# Designing an antibody Fv against a DUF1508 domain-containing protein

The target was a DUF1508 domain-containing protein from unclassified Candidatus Gracilibacteria.

Target sequence: MYKFRVSLSESKYYYFVLFSETGKVVLNSALYRTLQAVRKAMVSVKYNSSDDLKFEKIESNEKYFFTLKAGNDQIIGTSENYDSLKEVEEAIEGFKTNVGNSEVEENFSDKGWFCK

Starting Fv, numbered sequentially along each chain: VH: EVQLQQSGPELVQPGASVKISCKTSGYTFSSDYIHWVKQSHGKSLEWIGGIDADDDDTSYKQSFKDKATLTVDKSSSTAYMELNSLTSEDSAVYYCATDTFEYWGQGTLVTVSA VL: DILLTQSPAILSVSPGERVSFSCRASQSVEKLLHWFQQRINGSPRLLIEYASSLASGIPSRFSGSGSGTDFTLTINSVESEDIADYYCQQDYDDVYTFGSGTKLEIK

Every structure and binding outcome here was a computed prediction, untested by experiment.

## 1. Light-chain position 32

We began with light-chain Leu32→Lys, and predicted binding was far weaker. In CDR-L1, the leucine had rested against Lys40 and Val43 on a target helix. The variant could not be placed reliably, but a positive charge probably suited neither a neighboring lysine nor a nonpolar valine. The starting design remained the parent sequence.

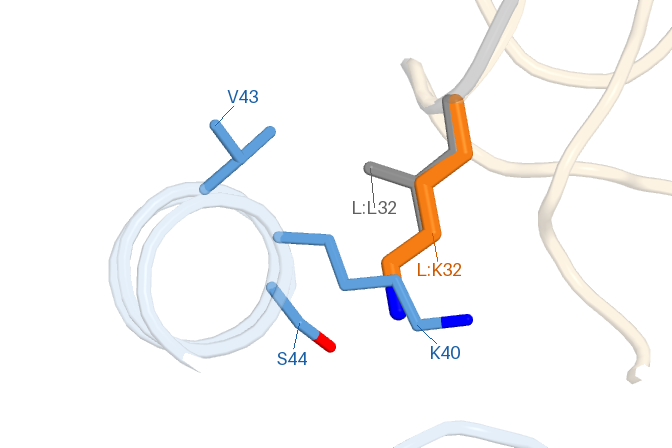
Light-chain Leu32→Lys laid onto the earlier pose near target Lys40, Val43 and Ser44, with the old side chain gray, the new one orange and target residues blue. Throughout, dashed lines are the polar contacts of just the one model drawn; the text goes by what most predictions agree on, which may be fewer bonds.

## 2. Heavy-chain positions 33 and 55

Heavy-chain Tyr33→Phe and Asp55→Glu were together predicted to be tolerated, with no real gain, and were not kept. The CDR-H1 ring still met target Thr34 without its hydroxyl. In CDR-H2, the longer acid preserved the salt bridge to target Arg33 and also lay against that side chain.

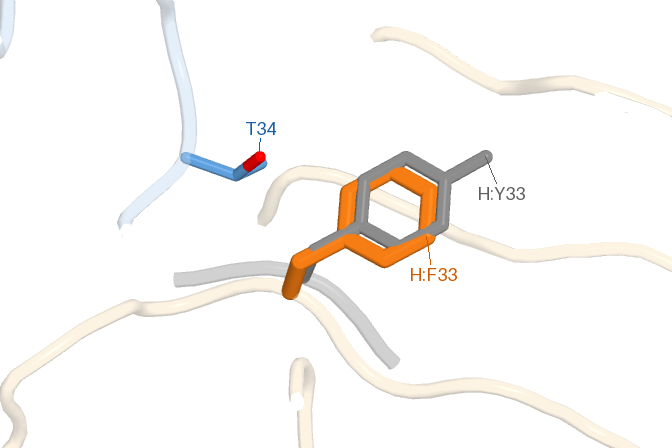
Heavy-chain Tyr33→Phe beside target Thr34.

## 3. Light-chain position 30

Light-chain Glu30→Gly was expected to reduce affinity sharply and was discarded. This CDR-L1 glutamate had hydrogen-bonded to target Ser44, Asn48 and the Gly71 backbone while leaning on Tyr47. No dependable complex emerged with glycine, presumably because it had no side chain to do that work.

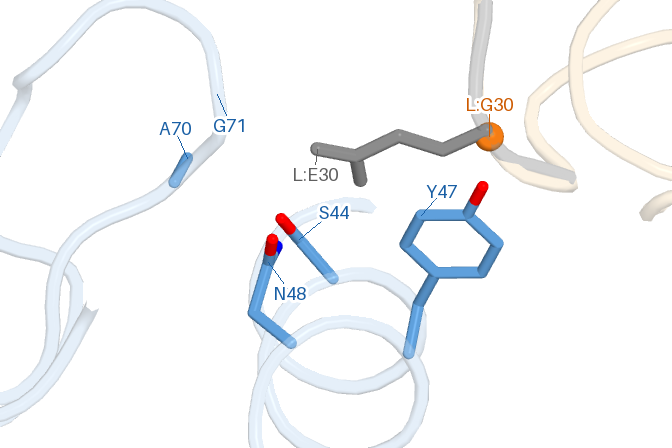
Light-chain Glu30→Gly laid onto the earlier pose near target Ser44, Tyr47, Asn48 and Gly71.

## 4. Heavy-chain position 29

With heavy-chain Phe29→Glu, predicted binding was stronger, and this became the parent sequence. The CDR-H1 phenylalanine had made no consistent contact with the target. Glutamate formed a salt bridge with target Arg39, which may have outweighed its unfavorable proximity to target Glu106.

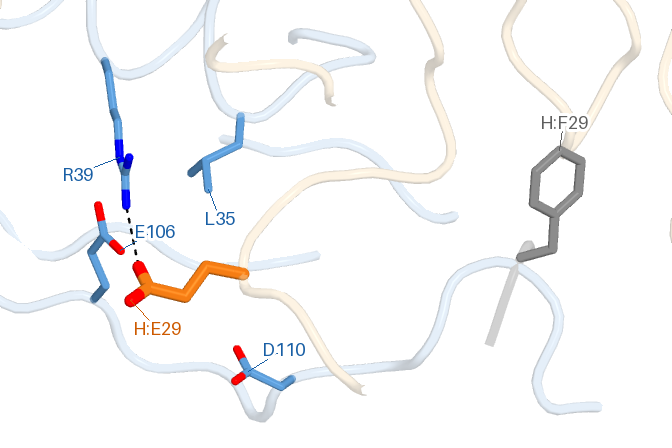
Heavy-chain Phe29→Glu near target Arg39 and Glu106, with the old binder laid onto the new pose.

## 5. Heavy-chain position 30

Next door, heavy-chain Ser30→Thr left predicted binding essentially unchanged, so serine stayed. Both residues only grazed target Tyr14, Leu35 and Lys111, apparently leaving the extra methyl group little to do.

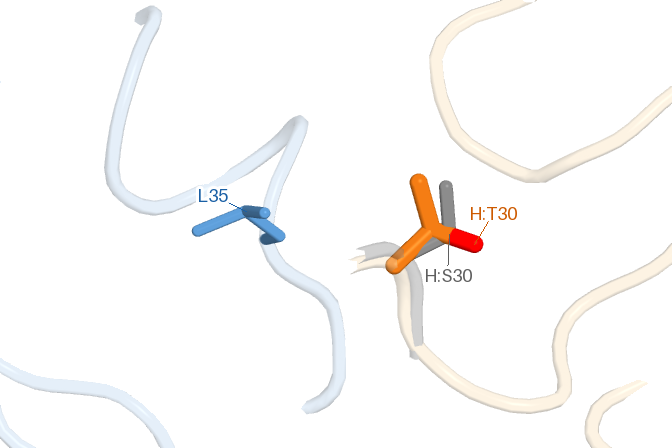
Heavy-chain Ser30→Thr near target Leu35.

## 6. Light-chain position 30

Light-chain Glu30→Arg was predicted to be severely damaging and was dropped. The model found no trustworthy binding arrangement. Glutamate could accept hydrogen bonds from target Ser44, Asn48 and the Gly71 backbone, whereas arginine, a bulkier, positive donor, was probably a poor match for them.

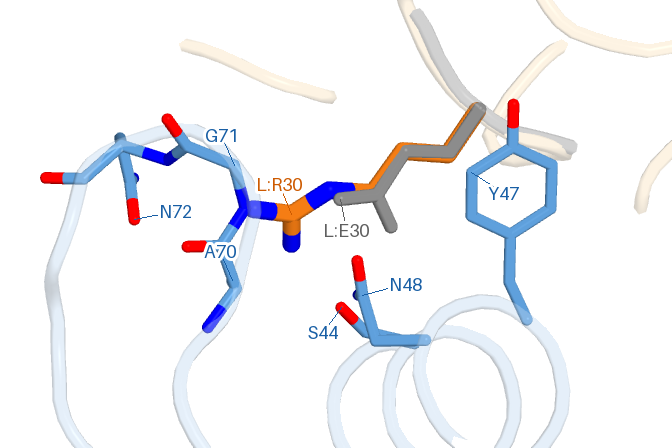
Light-chain Glu30→Arg laid onto the earlier pose near target Ser44, Tyr47, Asn48 and Gly71.

## 7. Heavy-chain position 31 and light-chain position 32

We then saw heavy-chain Ser31→Arg with light-chain Leu32→Phe. The predicted effect was negative, and neither was kept.

The serine had touched target Tyr14 and Thr34. Arginine hydrogen-bonded to the backbones of target Lys12 and Arg33 and lay against Tyr14, but brought its charge close to Arg33. Phenylalanine kept leucine's contacts and reached target Ser44. Meanwhile, heavy-chain Asp54 lost its bridge to target Arg33, and light-chain Glu30 its bond to target Ser44. Repulsion or crowding could have been responsible.

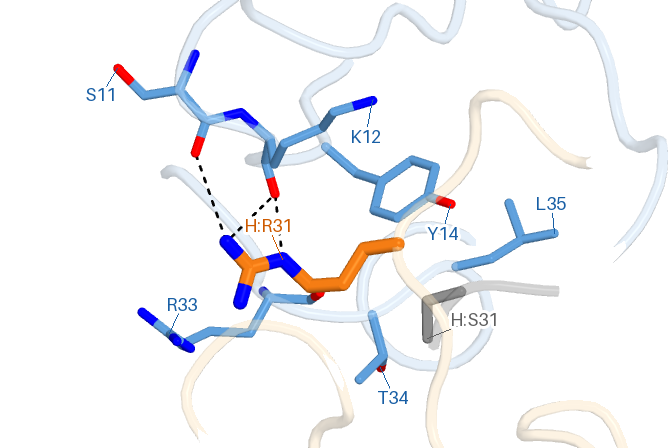
Heavy-chain Ser31→Arg among target Lys12, Tyr14, Arg33 and Thr34.

## 8. Light-chain position 91

Light-chain Asp91→Ser, in CDR-L3, was expected to enhance affinity and joined the parent sequence. Serine kept the backbone hydrogen bond to target Lys40 but gave up aspartate's bond to target Gln36. Heavy-chain Asp99 gained a bond to that glutamine through its own backbone. This exchange did not clearly explain the improvement.

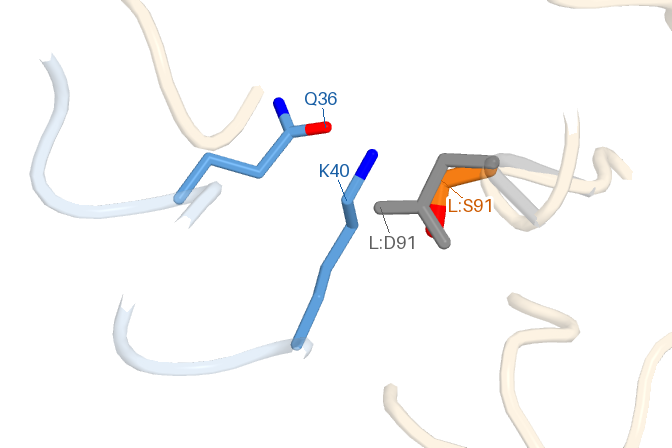
Light-chain Asp91→Ser beside target Gln36 and Lys40.

## 9. Heavy-chain position 54 and light-chain position 50

Heavy-chain Asp54→Asn with light-chain Tyr50→Leu was much less likely to bind, by the model, and was set aside. Asparagine only brushed target Arg33, where aspartate had formed a salt bridge. In CDR-L2, leucine still touched target Arg39, Lys40 and Val43, and light-chain Glu49 gained a bridge to that arginine. Losing either the charge or the broad aromatic face might have mattered, but the pair did not separate them.

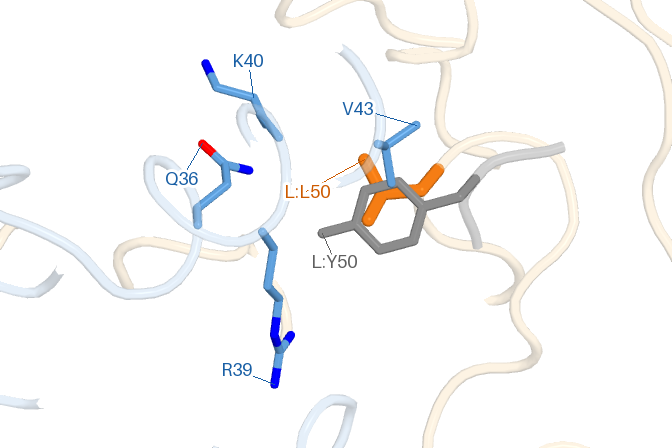
Light-chain Tyr50→Leu against target Arg39, Lys40 and Val43.

## 10. Heavy-chain position 55 and light-chain position 32

Heavy-chain Asp55→Asn with light-chain Leu32→Ile was predicted to be advantageous, and both entered the parent sequence. Asparagine gave up the salt bridge to target Arg33, though heavy-chain Asp52 and Asp54 still engaged it. Isoleucine kept leucine's contacts with target Lys40 and Val43, and light-chain Ser91 gained a hydrogen bond to target Gln36. Less crowding of negative charge or a better nonpolar fit could have helped; neither substitution was tested alone.

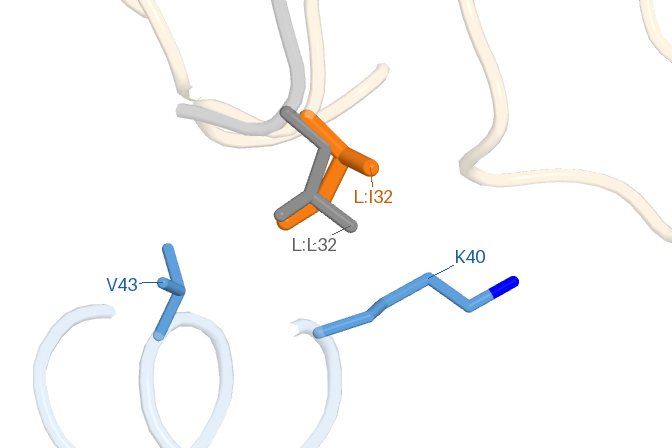
Light-chain Leu32→Ile against target Lys40 and Val43.

## 11. Heavy-chain position 30 and light-chain position 30

For heavy-chain Ser30→Thr with light-chain Glu30→Gln, predicted binding was weaker, and the parent sequence stood. Threonine remained peripheral. Glutamine held on to target Tyr47 and Asn48 but lost the bonds to Ser44 and the Gly71 backbone. Light-chain Tyr92 also lost its bond to the target's Asn72 backbone. The contacts made glutamine the likelier cause.

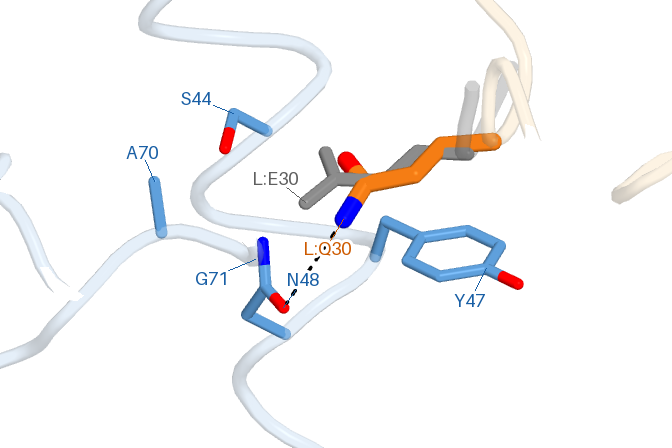
Light-chain Glu30→Gln near target Ser44, Tyr47, Asn48 and Gly71.

## 12. Heavy-chain position 30

Alone, heavy-chain Ser30→Thr was predicted to be neutral and was not adopted. It skimmed target Tyr14 and Leu35, with Asp110 replacing Lys111 as a faint contact. That strengthened the case against glutamine in the previous step.

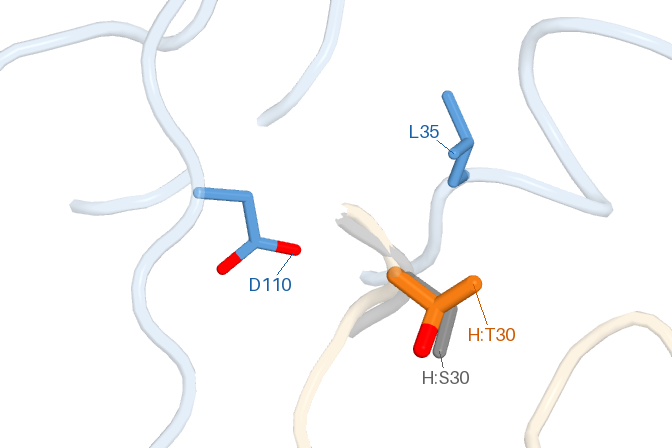
Heavy-chain Ser30→Thr near target Leu35 and Asp110.

## 13. Light-chain position 91

The reversion, light-chain Ser91→Asp, was predicted to be tolerated without benefit, so serine remained. Both residues now hydrogen-bonded to target Gln36 and, through their backbones, to Lys40. With aspartate, light-chain Asp94 gained a salt bridge to that lysine, while light-chain Tyr96 and the heavy-chain Asp99 backbone lost bonds to the glutamine. Serine's earlier advantage seemed to depend on the surrounding sequence.

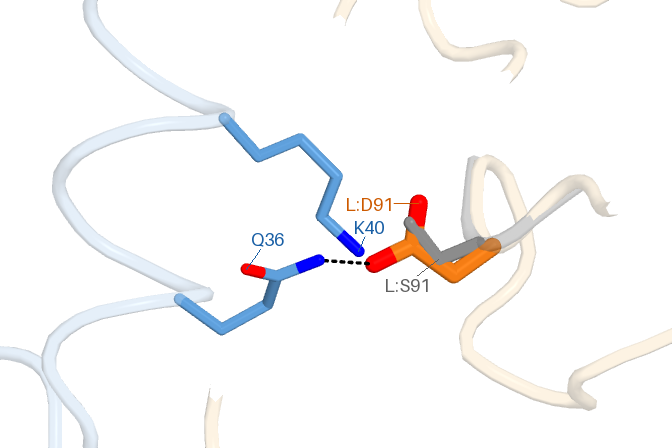
Light-chain Ser91→Asp beside target Gln36 and Lys40.

## 14. Light-chain position 30

Light-chain Glu30→Gln by itself was expected to reduce affinity and was rejected. Again the bonds to target Ser44 and Gly71 vanished, along with that between light-chain Tyr92 and target Asn72. Glutamine is nearly the same size as glutamate, so the site appeared to need the carboxylate, with its charge and accepting oxygens.

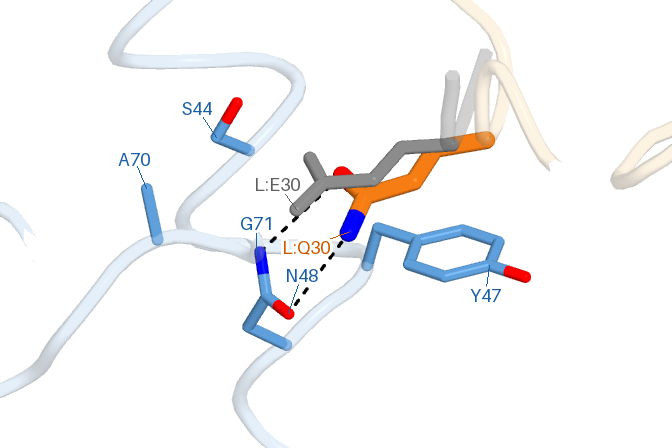
Light-chain Glu30→Gln with target Ser44, Tyr47, Asn48 and Gly71.

## 15. Heavy-chain position 32 and light-chain position 30

Heavy-chain Asp32→Met with light-chain Glu30→Gln had a strongly negative predicted effect, and the parent sequence was retained. Methionine still lay against target Trp113 but could not reproduce aspartate's hydrogen bonds to the Trp113 and Phe114 backbones. Glutamine kept only its contact with target Tyr47. The drop exceeded that for glutamine alone, suggesting that the CDR-H1 aspartate mattered too.

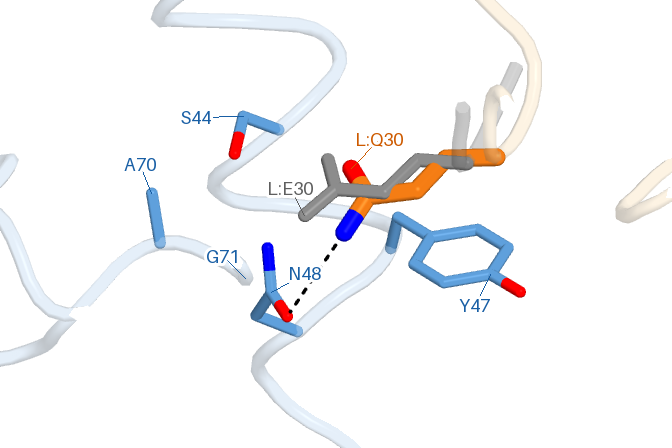
Light-chain Glu30→Gln beside target Ser44, Tyr47, Asn48 and Gly71.

## 16. Light-chain position 50

Light-chain Tyr50→Arg was far less likely to bind, by the model, and was not kept. Tyrosine had covered target Arg39, Lys40 and Val43. Arginine lost the lysine contact and placed its charge near Arg39, so repulsion probably compounded the loss of the ring.

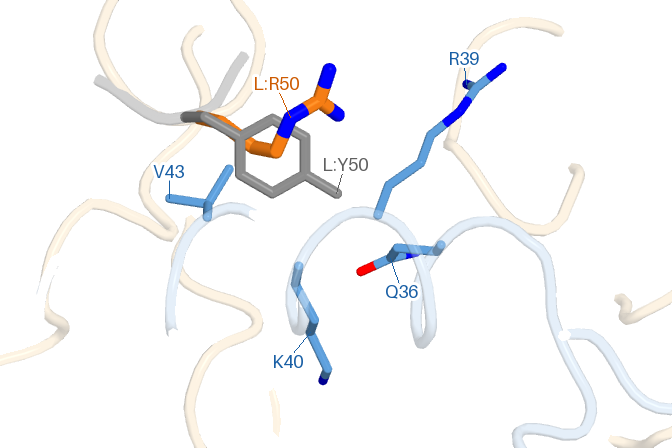
Light-chain Tyr50→Arg near target Arg39, Lys40 and Val43.

## 17. Light-chain position 92

Light-chain Tyr92→Gln was predicted to be damaging, so tyrosine stayed. In CDR-L3, it had rested on target Asn72 and hydrogen-bonded to its backbone. Glutamine lost both interactions, and a bond from its own backbone to target Lys40 apparently did not compensate.

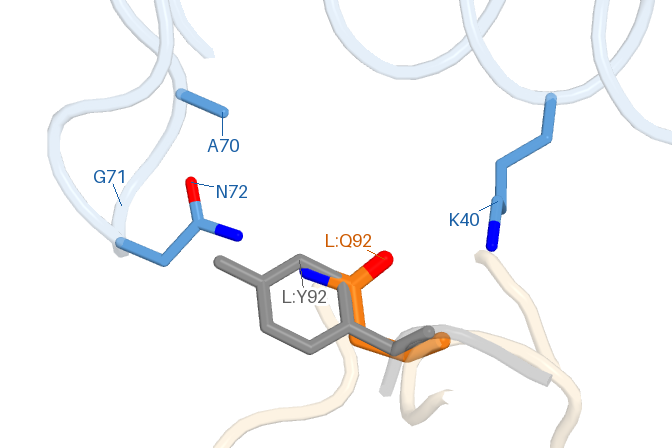
Light-chain Tyr92→Gln near target Lys40 and Asn72.

## 18. Heavy-chain position 34 and light-chain position 30

With heavy-chain Ile34→Met and light-chain Glu30→Gln, predicted binding was weaker, and neither was adopted. The CDR-H1 isoleucine had touched target Trp113 and Phe114, whereas methionine met only the tryptophan. Glutamine again lost the bonds to target Ser44 and Gly71. The outcome resembled that of glutamine alone, leaving methionine's effect uncertain.

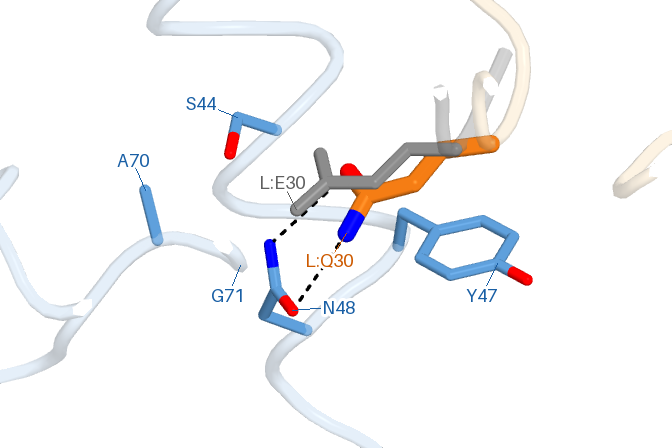
Light-chain Glu30→Gln among target Ser44, Tyr47, Asn48 and Gly71.

## The best design and what the target wanted

The best design came from step 10 and carried heavy-chain Phe29→Glu and Asp55→Asn with light-chain Leu32→Ile and Asp91→Ser. Its interface was modelled with confidence, and its predicted binding was far stronger than at the start.

Final sequence: VH: EVQLQQSGPELVQPGASVKISCKTSGYTESSDYIHWVKQSHGKSLEWIGGIDADNDDTSYKQSFKDKATLTVDKSSSTAYMELNSLTSEDSAVYYCATDTFEYWGQGTLVTVSA VL: DILLTQSPAILSVSPGERVSFSCRASQSVEKILHWFQQRINGSPRLLIEYASSLASGIPSRFSGSGSGTDFTLTINSVESEDIADYYCQQSYDDVYTFGSGTKLEIK

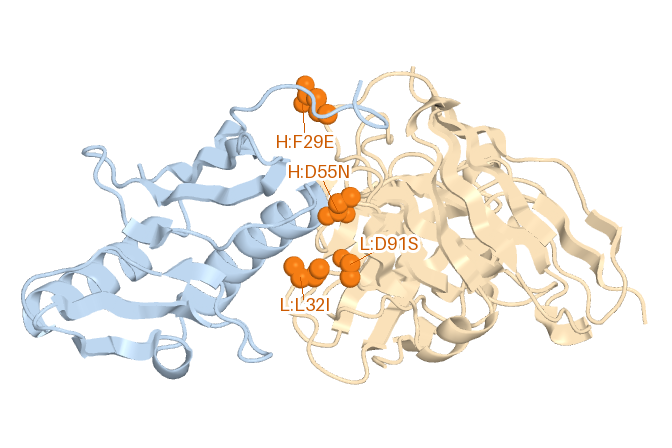
The final complex, with the target pale blue, the binder pale orange and side chains that differ from the start as orange spheres.

On the light chain, the predictions favored glutamate at 30 for target Ser44, Asn48 and Gly71, a branched aliphatic residue at 32 for Lys40 and Val43, tyrosine at 50 across Arg39, Lys40 and Val43, and tyrosine at 92 for Asn72. Serine or aspartate served at 91.

On the heavy chain, they favored glutamate over phenylalanine at 29, although its bridge to target Arg39 was not evident in the final model. Asp32 and Ile34 met target Trp113 and Phe114, Asp52 and Asp54 paired with target Arg33, and Asp99 engaged target Gln36, though none was varied alone. Position 55 did not need a charge, and 30 accepted serine or threonine.

Above all, the predictions favored preserving the carboxylate of light-chain Glu30 and keeping new positive charges away from the target's basic patch at Arg39 and Lys40.